Scientist: The target is a bacterial T9SS type A sorting domain-containing protein, possibly just one domain of it: MVWKRALSDFGITSVNQINDEIPSGFELKQNYPNPFNPSTSIQFSVQSSRYVSLKVYDVVGREIATLVNNELPAGSYKYDFDGSKLSSGIYFYRLISGSFSEIKKMALIK

The starting binder is a nanobody: QVQLVESGGGLVQAGGSLRLSCAASGSISNVPREGWYRQAPGKQRELVAAIIFDIYIHYADSVKGRFTLSRDNAKNTVYLQMNSLKPEDTAVYYCNVKLRGNYWGQGTQVTVSS

Where does it sit?

Colleague: On a patch formed by the target's strand residues Y57, I90, F92, R94, I96, S101 and I103, and its loop from D58 to R62. Numbering runs sequentially along each chain, with no antibody scheme. All structures and effects on binding here come from prediction, not laboratory measurement.

Scientist: Each trial mutates the template, meaning the best nanobody so far. Trial 1 is Y56F in CDR2, where the tyrosine rests against the target's V59 and F92.

Colleague: The modelled interaction gets weaker. Phenylalanine keeps those neighbors and also reaches the target's I90, so the contacts don't explain why losing the hydroxyl hurts.

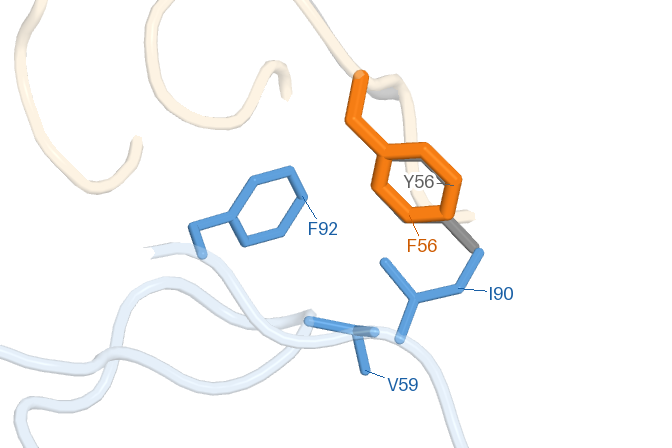
Y56F beside the target's V59, I90 and F92, with the old side chain gray, the new one orange and target residues blue. Here and below, any dashes link polar atoms that lie close in one sampled model; some don't hold up in repeat predictions, and the text doesn't count them.

Scientist: Trial 2 combines N30E, F53N and I55V. In CDR1, the N30 backbone hydrogen-bonds to the target's R94. In CDR2, F53 lies against the target's Y57, F92, R94 and I103, and I55 against F92 and I103.

Colleague: A large predicted loss, with no reliable placement of the nanobody. Stripping hydrophobic surface from positions 53 and 55 could be responsible, though N30E may contribute.

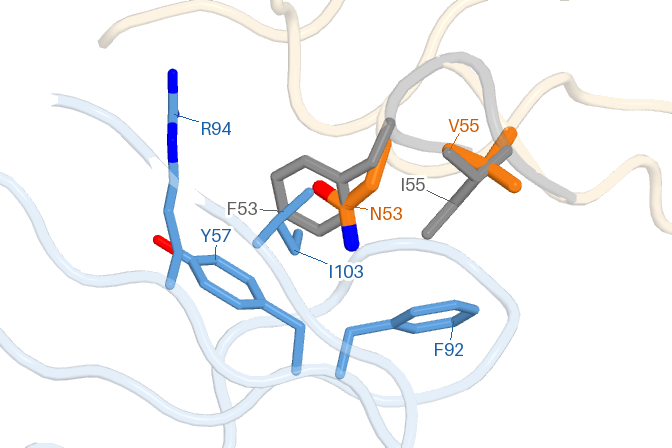
F53N and I55V with the target's Y57, F92, R94 and I103.

Scientist: Trial 3 is K98H in CDR3. The lysine lies against the target's G61.

Colleague: It scores below the template, and the binding geometry becomes uncertain. Glycine leaves the backbone exposed, and a flexible chain may settle along it better than a ring.

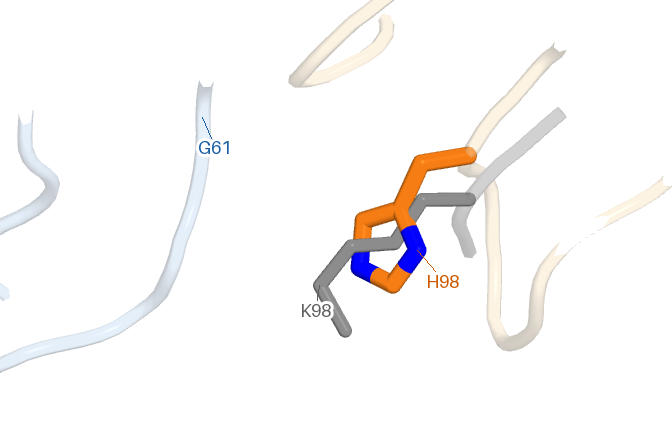
K98H near the target's G61.

Scientist: Trial 4 pairs N30Y with I52G. N30 has its backbone bond to the target's R94, while I52, in CDR2, touches the target's V59, V60, G61 and F92.

Colleague: The pair is strongly disfavored by the calculation, and no dependable complex emerges. Glycine probably leaves a cavity and loosens CDR2, but the bulky tyrosine could also interfere.

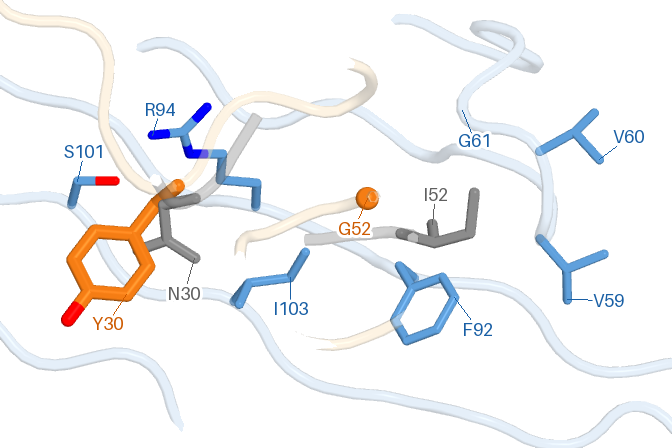
I52G and N30Y with the target's V59 to G61, F92 and R94.

Scientist: Trial 5 puts K98Y at the lysine next to the target's G61.

Colleague: That is predicted to impair binding, and the placement is again unclear. As with histidine, a ring may be a poor substitute for a long, positively charged chain.

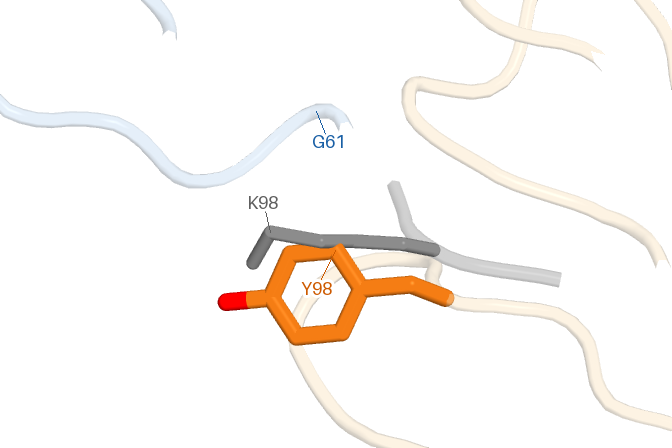
K98Y beside the target's G61.

Scientist: Trial 6 is I52T alone, changing the isoleucine that meets the target's V59 to G61 and F92.

Colleague: The modelled interaction gets stronger, so this becomes the template. Threonine still touches the target's V59 and F92, and adds a hydrogen bond to the V59 backbone. Its hydroxyl likely satisfies a polar backbone group while its methyl suits the hydrophobic surroundings.

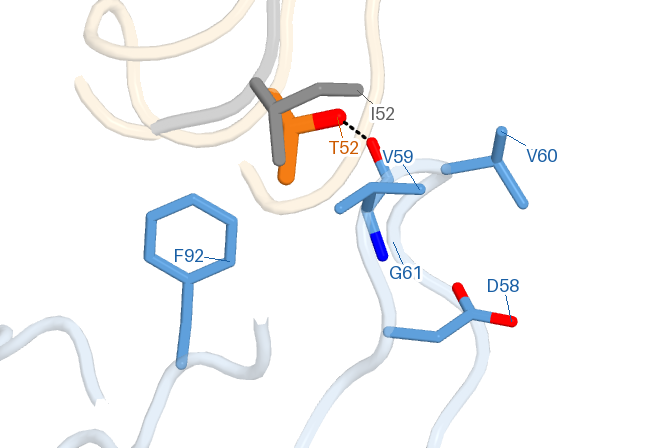
I52T with the target's D58 to G61 and F92.

Scientist: Trial 7 brings N30F, Y56L and H58S. N30 now only grazes the target's R94 and I103. Y56 contacts the target's V59 and F92, and H58, in CDR2, its V60.

Colleague: This scores far below the template. F30 meets the target's R94 and L56 keeps the tyrosine's partners, but S58 has no lasting contact. The binder's P32 loses the target's Y57, and its R33 and framework L47 lose V60. That suggests a shifted interface, with no single mutation clearly responsible.

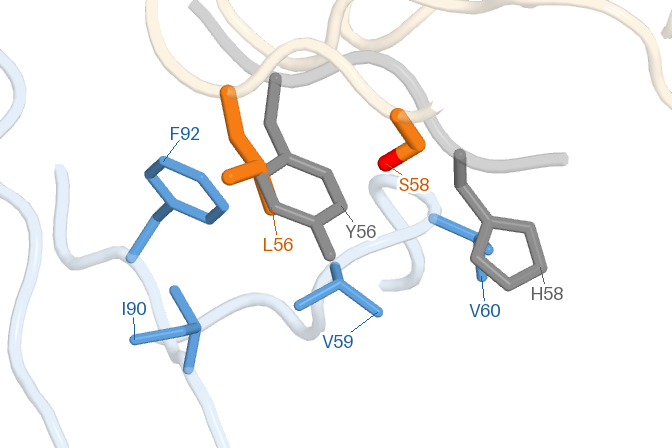
Y56L and H58S with the target's V59, V60, I90 and F92.

Scientist: Trial 8 is P32W, H58M and K98L. P32, in CDR1, sits against the target's Y57 and G61, H58 against its V60, and K98 against its G61.

Colleague: The modelled interaction gets much weaker, leaving no trustworthy arrangement to inspect. Tryptophan may crowd the target's loop, and replacing the lysine has already been costly.

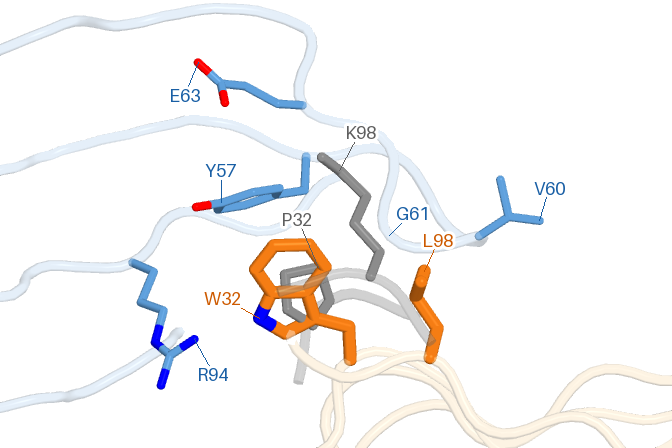
P32W and K98L near the target's Y57, V60 and G61.

Scientist: Trial 9 changes CDR2 with T52L, F53M and I55F. T52 bonds to the target's V59 backbone, F53 lies among its Y57, F92, R94 and I103, and I55 touches its F92.

Colleague: The predicted loss is large, and the docking is uncertain. All the replacements are hydrophobic, but the threonine hydroxyl and the ring at 53 are gone. Hydrophobicity alone seems insufficient here.

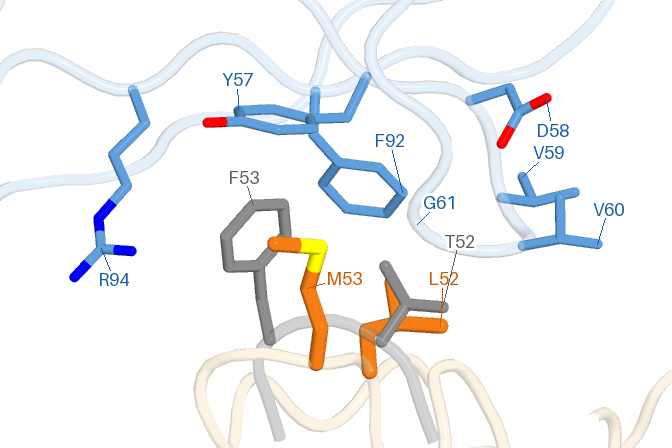
F53M and T52L with the target's Y57, V59, F92 and R94.

Scientist: Trial 10 changes CDR1 with N30L, P32I and R33A. N30 brushes the target's R94 and I103, P32 meets its Y57 and G61, and R33 touches its V60 and bonds to that backbone.

Colleague: Together they are predicted to improve binding, and all are carried forward. The L30 backbone bonds to the target's R94, I32 keeps the proline's partners, and A33 only skims the target's V60 and G61. The binder's A50 gains contact with V60, and its H58 with V59. The nanobody may settle more snugly despite losing the arginine's bond, though the credit can't be divided.

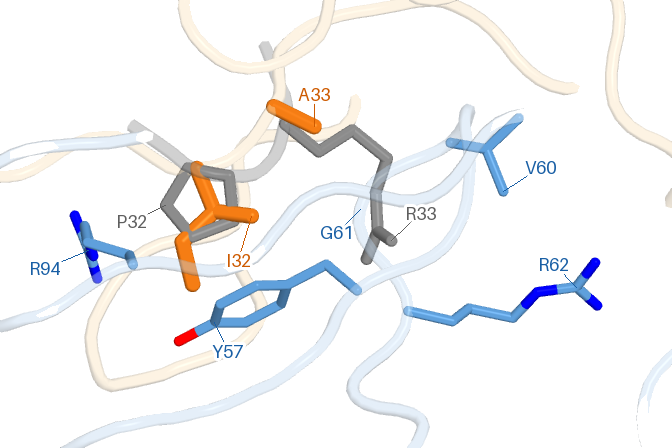
P32I and R33A with the target's Y57, V60, G61 and R94.

Scientist: Trial 11 pairs H58S with R100E. H58 now touches the target's V59 and V60, while R100, in CDR3, has no persistent target contact.

Colleague: A predicted gain, and both join the template. S58 hydrogen-bonds to the target's V59 backbone, although the binder's A50 loses V60. E100 also makes no lasting contact. The new bond is a plausible cause, but the charge reversal could matter too. The same serine made no such bond in trial 7, so its role seems to depend on its surroundings.

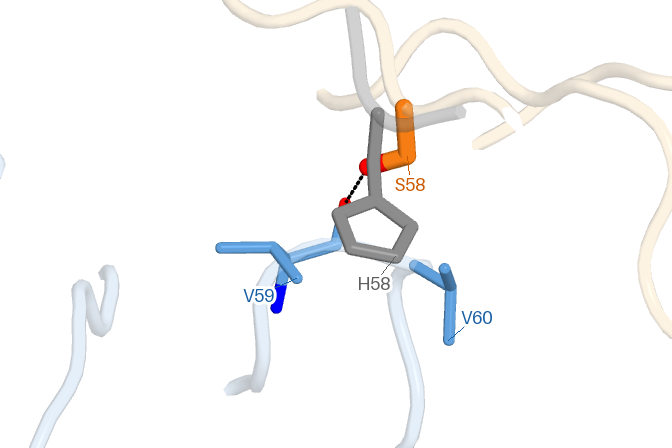
H58S beside the target's V59 and V60.

Scientist: Trial 12 is K98R, at the lysine still lying along the target's G61.

Colleague: It scores about level with the template, so lysine stays. Arginine keeps that contact and bonds to the target's V60 backbone, but brings its positive charge near the target's R62. Attraction and repulsion may cancel.

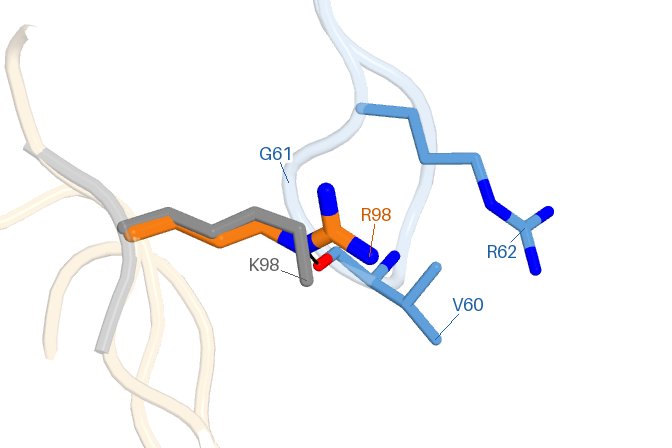
K98R with the target's V60, G61 and R62.

Scientist: Trial 13 is L30N, I32R and A33R. The L30 backbone bonds to the target's R94, I32 contacts its Y57 and G61, and A33 lightly touches its V60 and G61.

Colleague: The calculation heavily disfavors this set. Hydrogen bonds do form, from N30 to the target's R94, and from R32 and R33 to its G61 and V60 backbones respectively. However, the binder's L47 loses V60 and its K98 loses G61, while T52 gains V60. The new bonds may not repay the cost of pulling polar groups out of water.

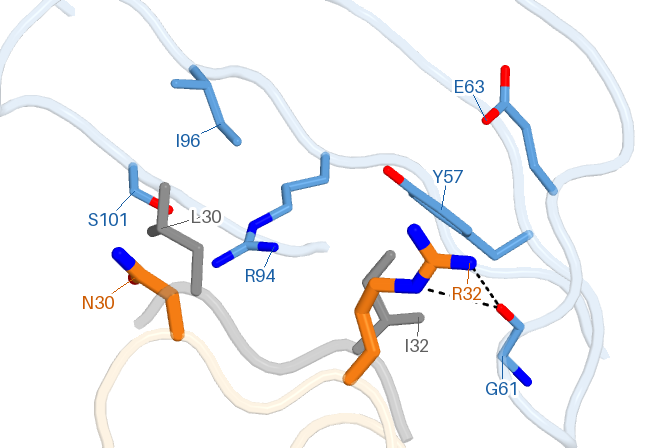
I32R and L30N with the target's Y57, G61, E63 and R94.

Scientist: Trial 14 combines I32K, T52I and S58P. I32 rests on the target's Y57 and G61, and both T52 and S58 bond to its V59 backbone.

Colleague: They are predicted to impair binding severely, and the complex is poorly defined. Both hydroxyls are removed, which probably matters, while proline may strain CDR2 and lysine puts a charge at a nonpolar contact.

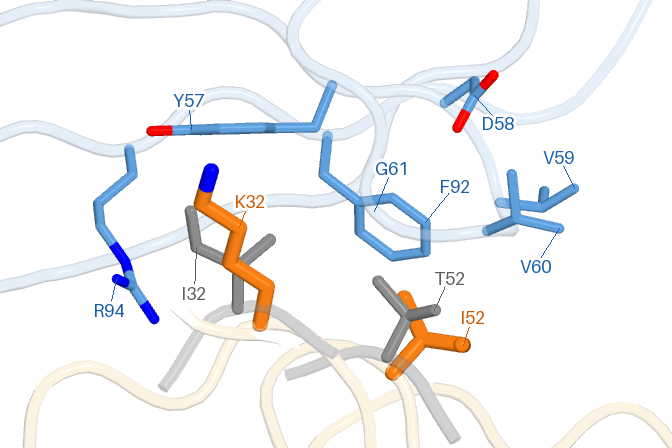
T52I and I32K with the target's Y57, V59, G61 and F92.

Scientist: Trial 15 is L30N, I32T and T52V. L30 has the backbone bond to the target's R94, I32 meets its Y57 and G61, and T52 bonds to its V59 and touches F92.

Colleague: The variant scores far below the template. N30 only grazes the target's R94 and I96, while T32 keeps Y57 and bonds to the G61 backbone. V52 touches the target's V60 and F92 without the V59 bond. Valine is shaped like threonine, which points to the missing hydroxyl, but the CDR1 mutations may share the cost.

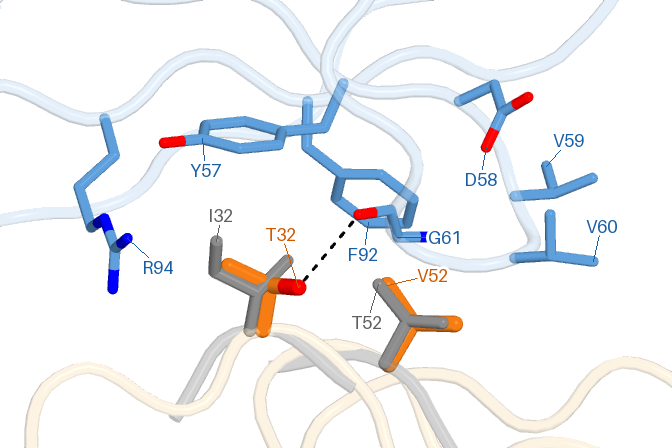
T52V and I32T with the target's Y57, V59 to G61 and F92.

Scientist: Trial 16 takes L30N, I32R and S58R. L30 bonds through its backbone to the target's R94, I32 lies by its Y57 and G61, and S58 bonds to its V59.

Colleague: The modelled interaction weakens sharply. N30 retains the backbone bond. R32 keeps isoleucine's partners and forms a salt bridge with the target's E63, but sits near its positive R94. R58 merely brushes the target's V59 and V60, and the binder's L47 loses V60. Repulsion and the lost serine bond may outweigh the salt bridge.

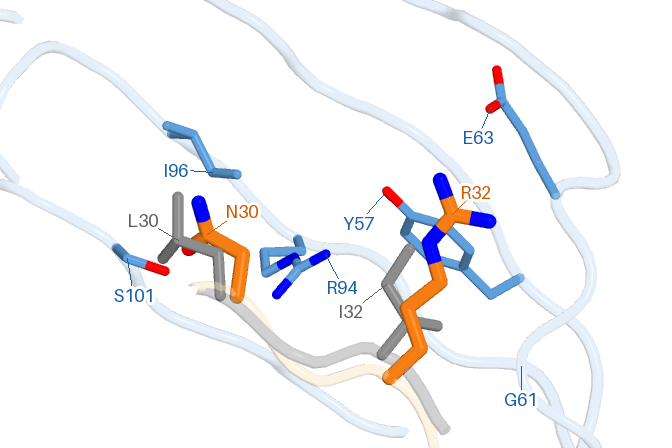
I32R and L30N among the target's Y57, G61, E63 and R94.

Scientist: Trial 17 is L30T, T52R and F53W. L30 and T52 bond to the target's R94 and V59 respectively, and F53 sits among its Y57, F92, R94 and I103.

Colleague: A large predicted loss follows, with no credible binding geometry. Larger side chains at both 52 and 53 could overfill the site, though L30T can't be excluded.

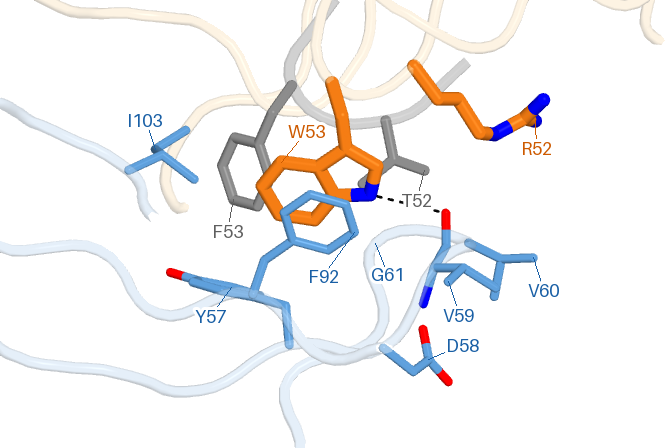
F53W and T52R with the target's Y57, V59, F92 and I103.

Scientist: Trial 18 pairs F53Y with Y56V. F53 contacts the target's Y57, F92, R94 and I103, and Y56 its V59 and F92.

Colleague: The pair is strongly disfavored by the calculation, and its placement is unreliable. The added hydroxyl at 53 may lack room or a partner, and valine may be too short to replace the ring at 56.

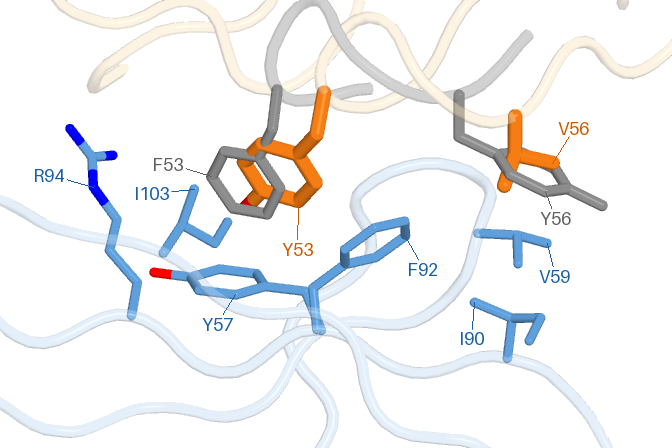
F53Y and Y56V with the target's Y57, V59, F92, R94 and I103.

Scientist: Which design is best overall?

Colleague: The template from trial 11, carrying N30L, P32I, R33A, I52T, H58S and R100E. It scores far above the start, and its interface is predicted with confidence.

Its sequence is: QVQLVESGGGLVQAGGSLRLSCAASGSISLVIAEGWYRQAPGKQRELVAAITFDIYISYADSVKGRFTLSRDNAKNTVYLQMNSLKPEDTAVYYCNVKLEGNYWGQGTQVTVSS

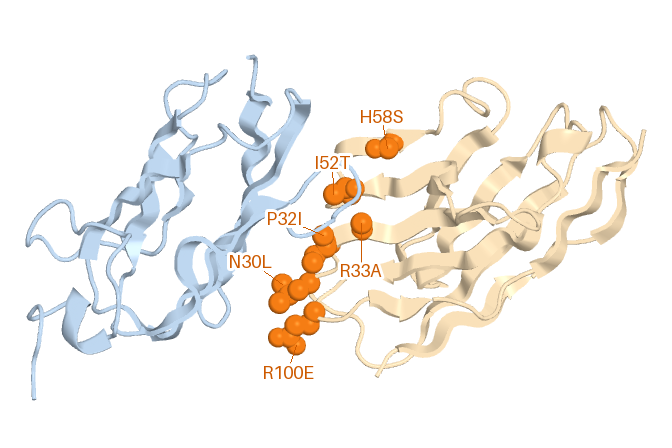
The final complex, with the target pale blue, the binder pale orange and side chains that differ from the start as orange spheres.

Scientist: So what does this target want from a binder?

Colleague: The predictions favor hydrophobic contact around the target's F92, together with hydrogen bonds to its V59 backbone. The binder's F53, I55 and Y56 cover that hydrophobic face, while small hydroxyl-bearing residues, T52 and S58, supply the bonds. The threonine has the firmest support, because it was tested alone.

In CDR1, they favor nonpolar L30 and I32 with a small A33, as a set, with the backbone at 30 bonding to the target's R94. The binder's L47 rests on the target's V60, and position 98 suits a long, positive side chain along the target's G61.

They disfavor rings at 98 and phenylalanine at 56. With less certainty, since these mutations came in groups, they also disfavor replacing F53, putting bulk at 52, or placing a positive charge at 32. An extra hydrogen bond or salt bridge doesn't ensure a predicted gain, especially when existing contacts are lost.